Client: The target is the FeS cluster biogenesis domain-containing protein, with this sequence: MVKMTIEADALNLLEKRGYSKFPLLLIVDGGGGDYSIEGGSCSLGADYSIIALDTRQTDSRYPIEIQTNTDLKIYTSDYDLAFLGDNLVLYIKDTTLHLRNDGGLLTGNVKLAKASDIAEAAKRGQLYDKNC
The starting binder is an antibody Fv, heavy chain H: and light chain L:, each numbered straight along its own sequence: VH: DVQLQESGPSLVKPSQTLSLTCSVTGDDMTKYSWSWIRKFPGNRLEYMGYVDPGGDTVYNPSLKSRISITRDTSKNQYYLDLNSVTTEDTATYYCANRAPIYWGQGTLVTVSA VL: DIVLTQSPATLSVTPGNSVSLSCRASQSIKKPLHWYQQKSHESPRLLIKAATMRVSGIPSRFSGSGSGTDFTLSINSVETEDFGMYFCQQLYKKSSTFGGGTKLEIK

Predicted starting complex, target first:
Amino acid sequence: MVKMTIEADALNLLEKRGYSKFPLLLIVDGGGGDYSIEGGSCSLGADYSIIALDTRQTDSRYPIEIQTNTDLKIYTSDYDLAFLGDNLVLYIKDTTLHLRNDGGLLTGNVKLAKASDIAEAAKRGQLYDKNC
Amino acid sequence: DVQLQESGPSLVKPSQTLSLTCSVTGDDMTKYSWSWIRKFPGNRLEYMGYVDPGGDTVYNPSLKSRISITRDTSKNQYYLDLNSVTTEDTATYYCANRAPIYWGQGTLVTVSA
Amino acid sequence: DIVLTQSPATLSVTPGNSVSLSCRASQSIKKPLHWYQQKSHESPRLLIKAATMRVSGIPSRFSGSGSGTDFTLSINSVETEDFGMYFCQQLYKKSSTFGGGTKLEIK
Repeated sequence: MVKMTIEADALNLLEKRGYSKFPLLLIVDGGGGDYSIEGGSCSLGADYSIIALDTRQTDSRYPIEIQTNTDLKIYTSDYDLAFLGDNLVLYIKDTTLHLRNDGGLLTGNVKLAKASDIAEAAKRGQLYDKNC
Repeated sequence: DVQLQESGPSLVKPSQTLSLTCSVTGDDMTKYSWSWIRKFPGNRLEYMGYVDPGGDTVYNPSLKSRISITRDTSKNQYYLDLNSVTTEDTATYYCANRAPIYWGQGTLVTVSA
Repeated sequence: DIVLTQSPATLSVTPGNSVSLSCRASQSIKKPLHWYQQKSHESPRLLIKAATMRVSGIPSRFSGSGSGTDFTLSINSVETEDFGMYFCQQLYKKSSTFGGGTKLEIK
């Protein structure tokens, strides 16, 4: 069972930016799936993203629910789990969204995106451009 | 507690199709991406490809014209079909998840006349 | 195509001494790199996932470091059960390849 604690200020940020209406995905961008938001060549560390889906319907490619202390519905895949570890915490520090696990900090800049915005960028070919 | 077990023939003739089954127990297979990996004589490992939880496949480009990975979620099984085999396909074949944490015990398949 | 080059191919060590095994990627793969141990007649055993994350049940003498192109598996004070083959694997995006392996053997 994968667990994540979402601290109150992180939850408030997600709600304010419109990330509370539809299911969310927690992904590692190095996985190359349809929700990848960058070319991946500009950073030496793994990038973590929270993706808001377009509807209340889940994506069967991400079937693993992350249990949280909130009403948010967050899903991931077995591939992404390999890079998440145990007892995740999503929190705000220095005005940015952070993710950590029992082993320490995973990222100080969790990326946020909506699936519709990613799909629009893909139609314009921007997912494969090396724009940093 | 996920467990994987390969099954299939240990001997296949050149030009035939190598077909293997992986039986998954201990969890719902639709939670995982499932892969095939092979180990050649001389200890070289090759990642052959995977099928994701949605049923989409990704194959090693060197095998793309010959490989098919399929699954039957009602049987909790997934399959390898490798067409037009040669003696160069002699290897120990493993089923595994994509990441991979879970491995089968491996099955040696020899391709010879 | 991402090539992983492992060095050395063979490493002879007296139990109690420490070793480092190298895995170099032909291009940046960030952190999707795993380390495996494989003993004769066994399936590979995952030691380190995501370059640095030790798997539950793996002794603390195993550690991983690196990102991008240069990755290291360190074994502090090698024990007799540690001898065998070690492989790295990258899983960057939809690609996956293995290194050629390092054989760790008793000196």
Everything said here about structure and binding is computed, not measured.

Client: Before I put Y to N at position H:32 with M to R at position L:53 on the order sheet, tell me: does the pair hurt predicted binding? In the template, H:Y32 in CDR-H1 rests against the target's D78, and L:M53 in CDR-L2 against its F83.

Consultant: Yes, predicted binding suffers badly, and the template stays. The model can't place this candidate on the site with any confidence, so there are no new contacts to compare. Replacing greasy methionine with charged arginine beside F83 probably doesn't help, but the mutations aren't separated.

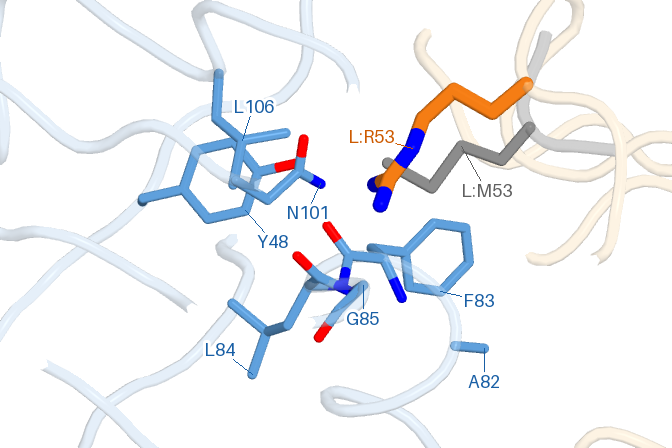
L:M53R, laid onto the earlier design's pose, near the target's Y48, A82, F83, L84, G85, N101 and L106, with the old side chain gray, the new one orange and the target's residues blue. Dashes in these pictures mark polar contacts in a single prediction; the text counts only contacts that most of the models share.

Client: How does Y to D at position L:92 alter the way the binder is predicted to recognise the target? This CDR-L3 tyrosine lies against the target's G30.

Consultant: Predicted recognition worsens, so the template is unchanged. L:D92 loses G30 and only grazes the target's Y79. Nearby, L:K93 shifts from G30 to Y79, L:K31 gains V28 and L:K30 loses L44. Aspartate probably falls short because it has no aromatic ring to cover the glycine.

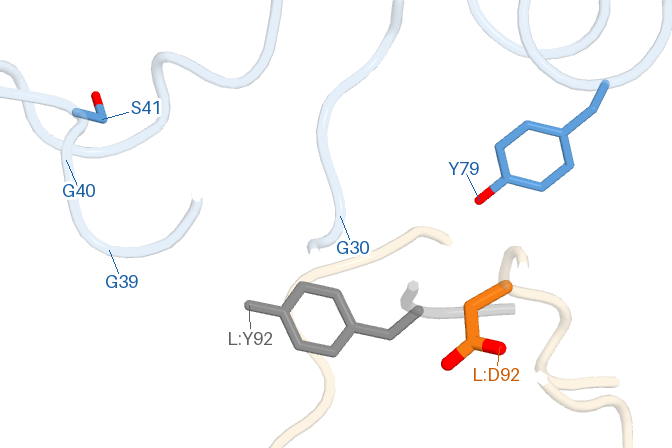
L:Y92D near the target's G30, G39, G40, S41 and Y79.

Client: Does K to T at position L:30 together with K to L at position L:49 improve predicted binding? L:K30, in CDR-L1, forms salt bridges with the target's E38 and D47 and lies along S43, L44 and G45. L:K49, a framework residue, touches A82.

Consultant: No, the prediction is much worse, and the template stays. Again the model finds no trustworthy placement. Threonine has no charge to pair with E38 and D47, which is a likely contributor, though L:K49 changes too.

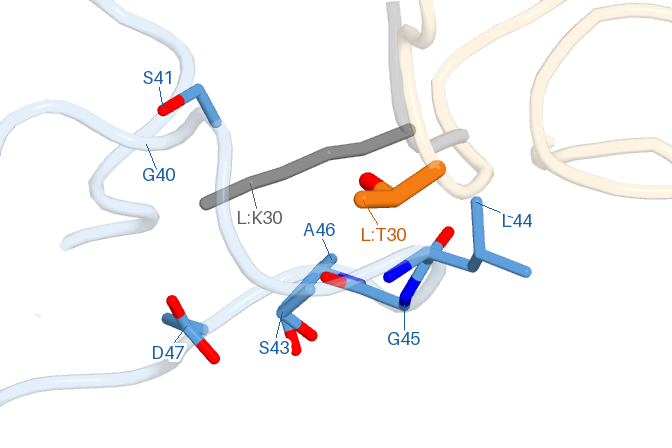
L:K30T, laid onto the earlier design's pose, near the target's G40, S41, S43, L44, G45, A46 and D47.

Client: What's the predicted binding outcome of K to I at position L:31 plus P to F at position L:32? Both sit in CDR-L1. L:K31 makes only glancing contact with the target's L44, G45, A46 and F83, while L:P32 rests on F83.

Consultant: An improvement, so this candidate becomes the template. L:F32 now reaches V28, G30, A46, Y79 and F83, and L:I31 settles on A46. L:L91 gains F83 as L:M53 loses it. The larger aromatic side chain plausibly covers more of this mostly nonpolar patch, but the two mutations share the credit.

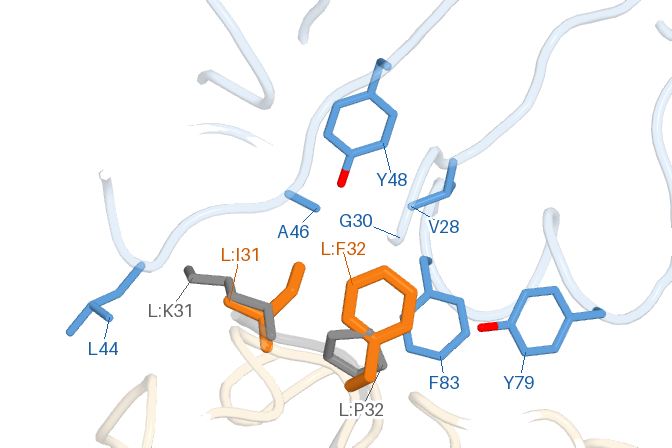
L:K31I and L:P32F near the target's V28, G30, L44, A46, Y48, Y79 and F83.

Client: Before I put A to N at position L:50 on the order sheet, tell me: does it hurt predicted binding? This small CDR-L2 residue touches the target's F83.

Consultant: Yes, predicted binding drops sharply, and the template stays. This mutation is alone, so the loss belongs to it. The model no longer offers a dependable placement. Asparagine is bulkier and more polar than alanine, a likely mismatch beside F83.

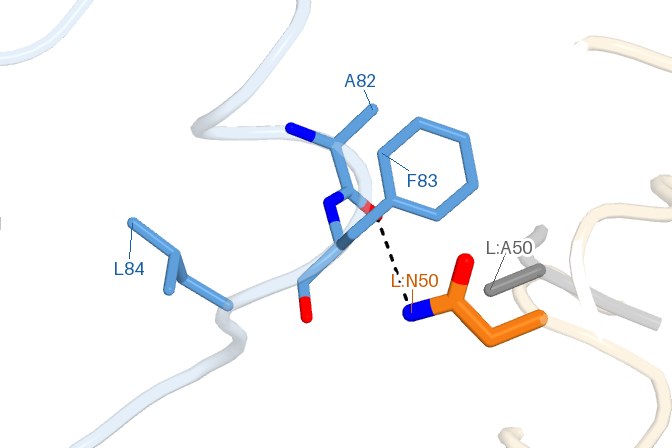
L:A50N near the target's A82, F83 and L84.

Client: How do S to Q at position H:33 and F to K at position L:32 alter predicted recognition? The backbone of H:S33, in CDR-H1, hydrogen-bonds to the target's D78. L:F32 covers V28, G30, A46, Y79 and F83.

Consultant: Predicted recognition worsens, and the template is kept. H:Q33 preserves the D78 bond. L:K32 hydrogen-bonds to Y79 and to the backbone of V28, but keeps packing only on V28 and F83. L:M53 gains F83 and L84, while H:P53 loses P63 and L:L91 loses F83. The new polar bonds probably don't repay the lost aromatic surface.

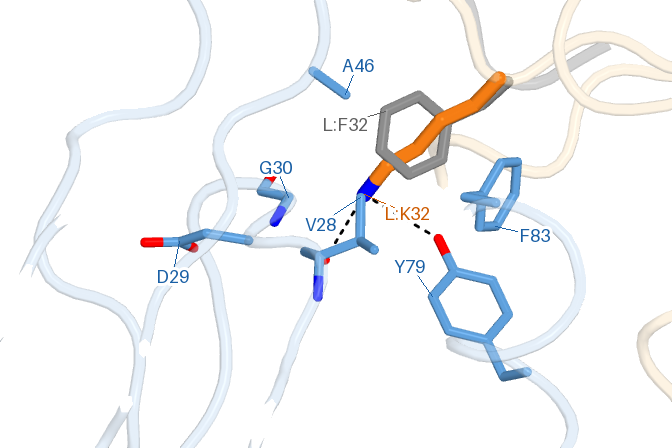
L:F32K near the target's V28, D29, G30, A46, Y79 and F83.

Client: Does K to R at position L:93 improve predicted binding? In the current template this CDR-L3 lysine has no lasting contact with the target.

Consultant: Yes, and the candidate becomes the template. The side chain of L:R93 hydrogen-bonds to the backbone of the target's G30 and G39 and lies against G30 and G31. Both residues are positively charged, so the likely difference is arginine's larger head, which can form more hydrogen bonds. As a single mutation, it earns the credit itself.

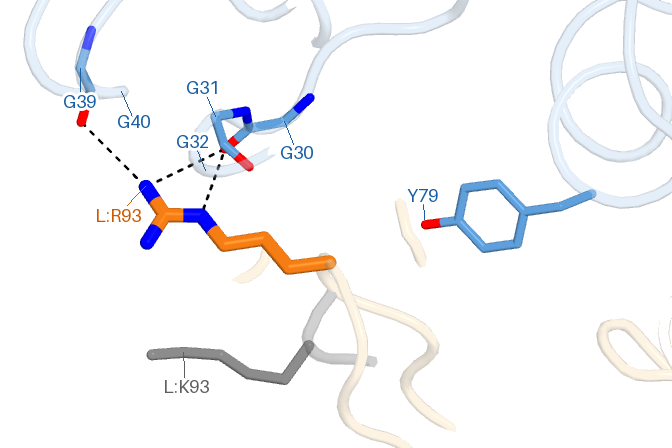
L:K93R near the target's G30, G31, G32, G39, G40 and Y79.

Client: What's the predicted binding outcome of N to P at position H:97 plus M to F at position L:53? H:N97, in CDR-H3, hydrogen-bonds to the target's D78. L:M53 lightly touches F83, L84, G85, N101 and L106.

Consultant: A large reduction, so the template stays. Neither new residue holds a steady contact. H:A99 also leaves Y79 and L:K30 leaves L44, though the backbone of L:R93 gains a bond to that of G30. Proline's side chain can't hydrogen-bond to D78, which may explain part of the loss.

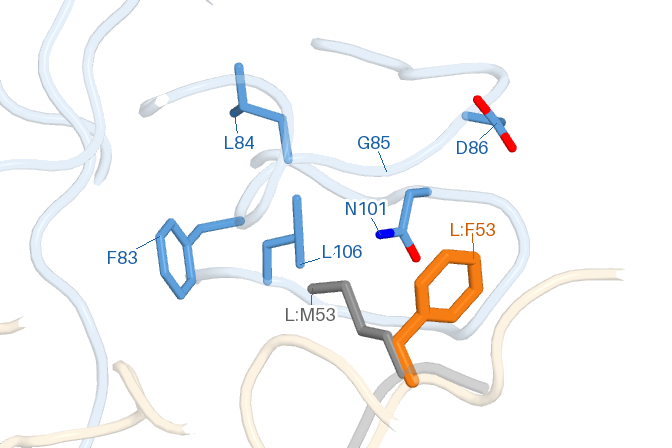
L:M53F near the target's F83, L84, G85, D86, N101 and L106.

Client: Before I put K to Y at position H:31 with R to S at position L:93 on the order sheet, tell me: does the pair hurt predicted binding? H:K31, in CDR-H1, only brushes the target's P63, I64 and D78. L:R93 bonds to the backbone of G30 and G39 and lies on G30 and G31.

Consultant: Yes, predicted binding suffers, and the template holds. H:Y31 gains a contact with P63 and L:L91 one with Y79, but L:S93 touches nothing steadily. Serine is probably too short to replace arginine's reach.

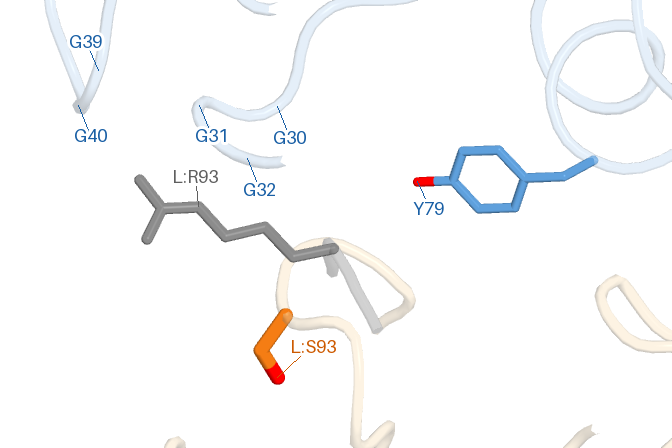
L:R93S near the target's G30, G31, G32, G39, G40 and Y79.

Client: How do P to S at position H:100 and L to H at position L:33 alter predicted recognition? H:P100, in CDR-H3, has no steady target contact, and L:L33, in CDR-L1, barely meets F83.

Consultant: Predicted recognition improves, giving a new template. Neither replacement makes a better contact of its own. Elsewhere, H:I101 reaches the target's A82, L:K30 hydrogen-bonds to the backbone of G40 and L:I31 adds F83, while H:A99 loses Y79. The contacts don't show how the mutations bring this about, or which one matters.

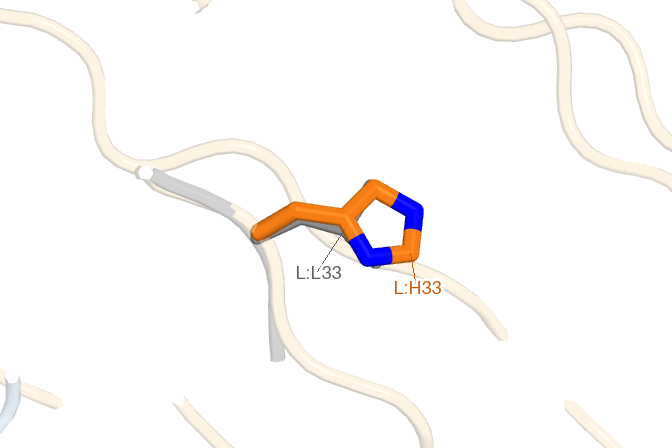
L:L33H, with no target residue close enough to be drawn.

Client: Does I to T at position L:31 with H to V at position L:34 improve predicted binding? Both are in CDR-L1: L:I31 rests on the target's A46 and F83, L:H34 on F83.

Consultant: No, the prediction is worse, and the template stays. L:T31 merely skims L44, G45, A46 and F83, and L:V34 has no steady contact. H:D52 gains R61, but H:I101 loses A82 and L:K30 loses G40. Threonine is more polar than isoleucine, and valine smaller than histidine, so both probably cover F83 less well.

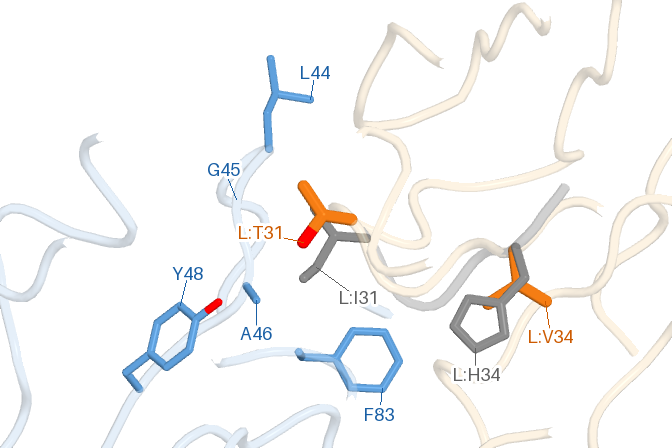
L:I31T and L:H34V near the target's L44, G45, A46, Y48 and F83.

Client: What's the predicted binding outcome of N to D at position H:97 plus R to Y at position H:98? Both are in CDR-H3. H:N97 hydrogen-bonds to the target's D78, and H:R98 lies on Y79.

Consultant: A reduction; the template is unchanged. H:Y98 keeps Y79, but H:D97 places a negative charge close to D78, and that repulsion is the likeliest problem. H:S33 gains a side-chain bond to D78, while contacts from H:P53 to R61, H:I101 to A82 and L:K30 to the G40 backbone disappear.

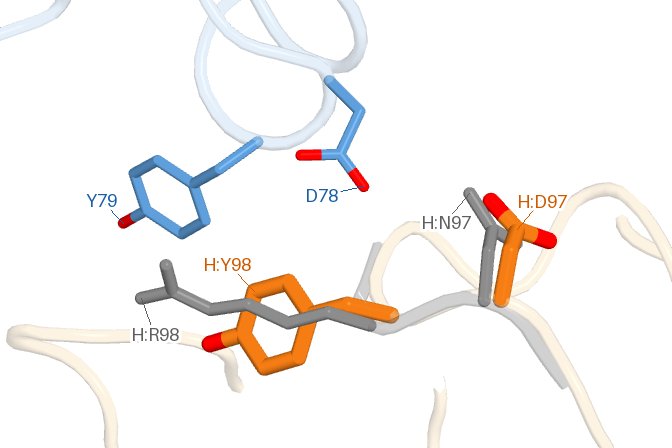
H:N97D and H:R98Y near the target's D78 and Y79.

Client: Before I put Y to H at position H:32 with S to N at position H:33 on the order sheet, tell me: does the pair hurt predicted binding? H:Y32 packs against the target's D78, and the backbone of H:S33 bonds to it.

Consultant: No, it's essentially neutral, so the template stays. H:H32 still sits against D78, and H:N33 keeps the backbone bond while adding one from its side chain. Against that, L:K30 loses its bond to the G40 backbone and L:R93 its bond to that of G39, though L:R93 gains packing on G30. These gains and losses may roughly cancel.

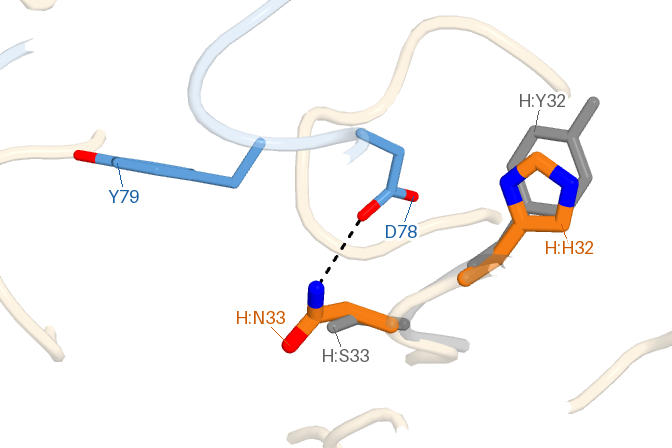
H:Y32H and H:S33N near the target's D78 and Y79.

Client: How do K to F at position L:49 and Y to P at position L:92 alter predicted recognition? L:K49 barely meets the target's L81, A82 and G85. L:Y92 packs on G30 and hydrogen-bonds to the backbone of G30 and G40.

Consultant: Predicted recognition worsens, and the template stays. L:F49 gains F83, L84 and G85, but L:P92 only grazes Y79. L:R93 and L:K30 pick up new bonds around V28, G30 and Y79, while H:N97 loses D78, H:P53 loses R61 and L:K30 leaves G40. Proline lacks tyrosine's ring and hydroxyl, a probable part of the cost.

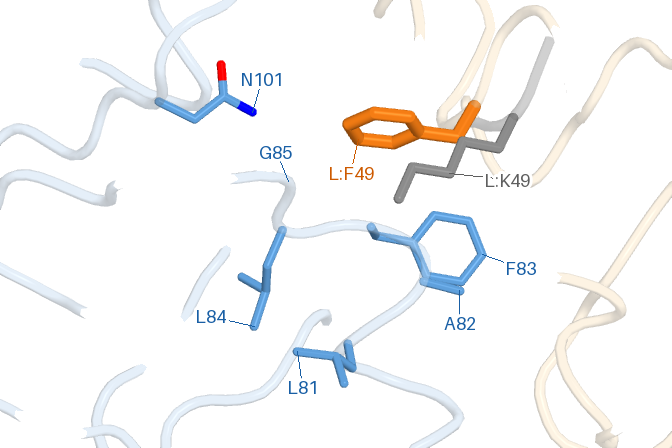
L:K49F near the target's L81, A82, F83, L84, G85 and N101.

Client: Does I to L at position L:31 with R to E at position L:93 improve predicted binding? L:I31 covers the target's A46 and F83. L:R93 bonds to the backbone of G30, G31 and G39 and packs on G31.

Consultant: No, the prediction is worse, and the template stands. L:L31 keeps both its contacts, but L:E93 has no steady one. H:I101 also loses A82, and L:K30 its packing on G40. Exchanging arginine's positive charge for a negative one is the likelier culprit, since leucine still fits.

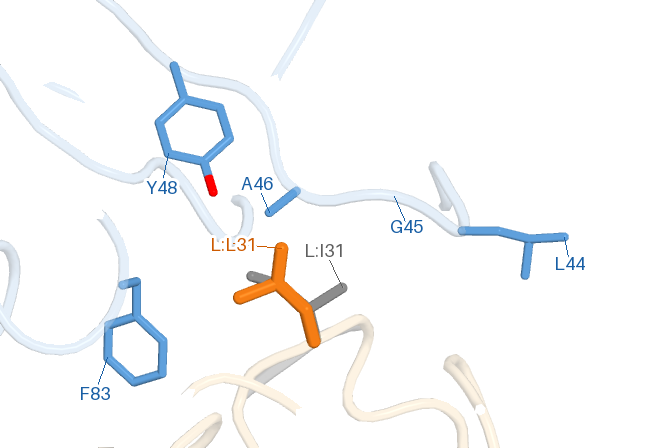
L:I31L near the target's L44, G45, A46, Y48 and F83.

Client: Which design is best overall, then?

Consultant: The template carrying L:K31I, L:P32F, L:K93R, H:P100S and L:L33H, predicted to bind far better than the start: VH: DVQLQESGPSLVKPSQTLSLTCSVTGDDMTKYSWSWIRKFPGNRLEYMGYVDPGGDTVYNPSLKSRISITRDTSKNQYYLDLNSVTTEDTATYYCANRASIYWGQGTLVTVSA VL: DIVLTQSPATLSVTPGNSVSLSCRASQSIKIFHHWYQQKSHESPRLLIKAATMRVSGIPSRFSGSGSGTDFTLSINSVETEDFGMYFCQQLYRKSSTFGGGTKLEIK

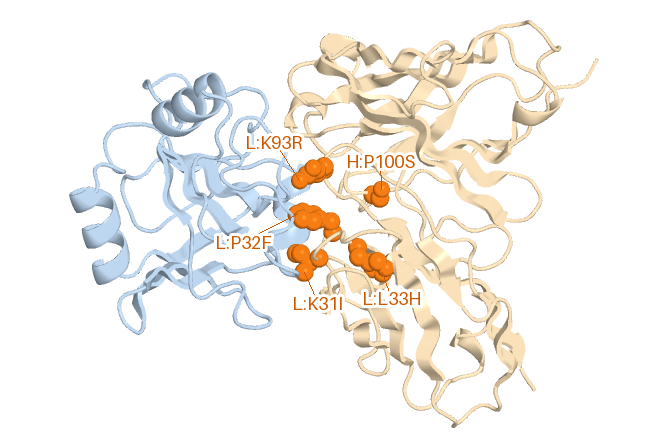
The whole final complex, with the target pale blue, the binder pale orange and the side chains that differ from the start shown as orange spheres.

Client: What does this target want from a binder?

Consultant: The predictions favor a light chain that covers F83 and grips the glycine-rich loop. Around F83 and A46, they favor aromatic phenylalanine at L:32, a greasy residue at L:31 and small alanine at L:50, where asparagine alone is very costly. Histidine at L:34 looks useful, though valine was only tried alongside another mutation.

At the loop, keep tyrosine at L:92, since aspartate alone weakens the prediction, and arginine at L:93, which beats lysine directly. Serine and glutamate there also do worse, each in a pair. Lysine at L:30 suits the acidic E38 and D47 and can also reach G40.

On the heavy chain, asparagine at H:97 suits D78; proline and aspartate both accompany losses. H:32 and H:33 tolerate histidine and asparagine together. Avoid adding negative charge near D78 or the glycine loop, and be wary of changing L:49 or L:53, where every candidate does worse but never through that mutation alone.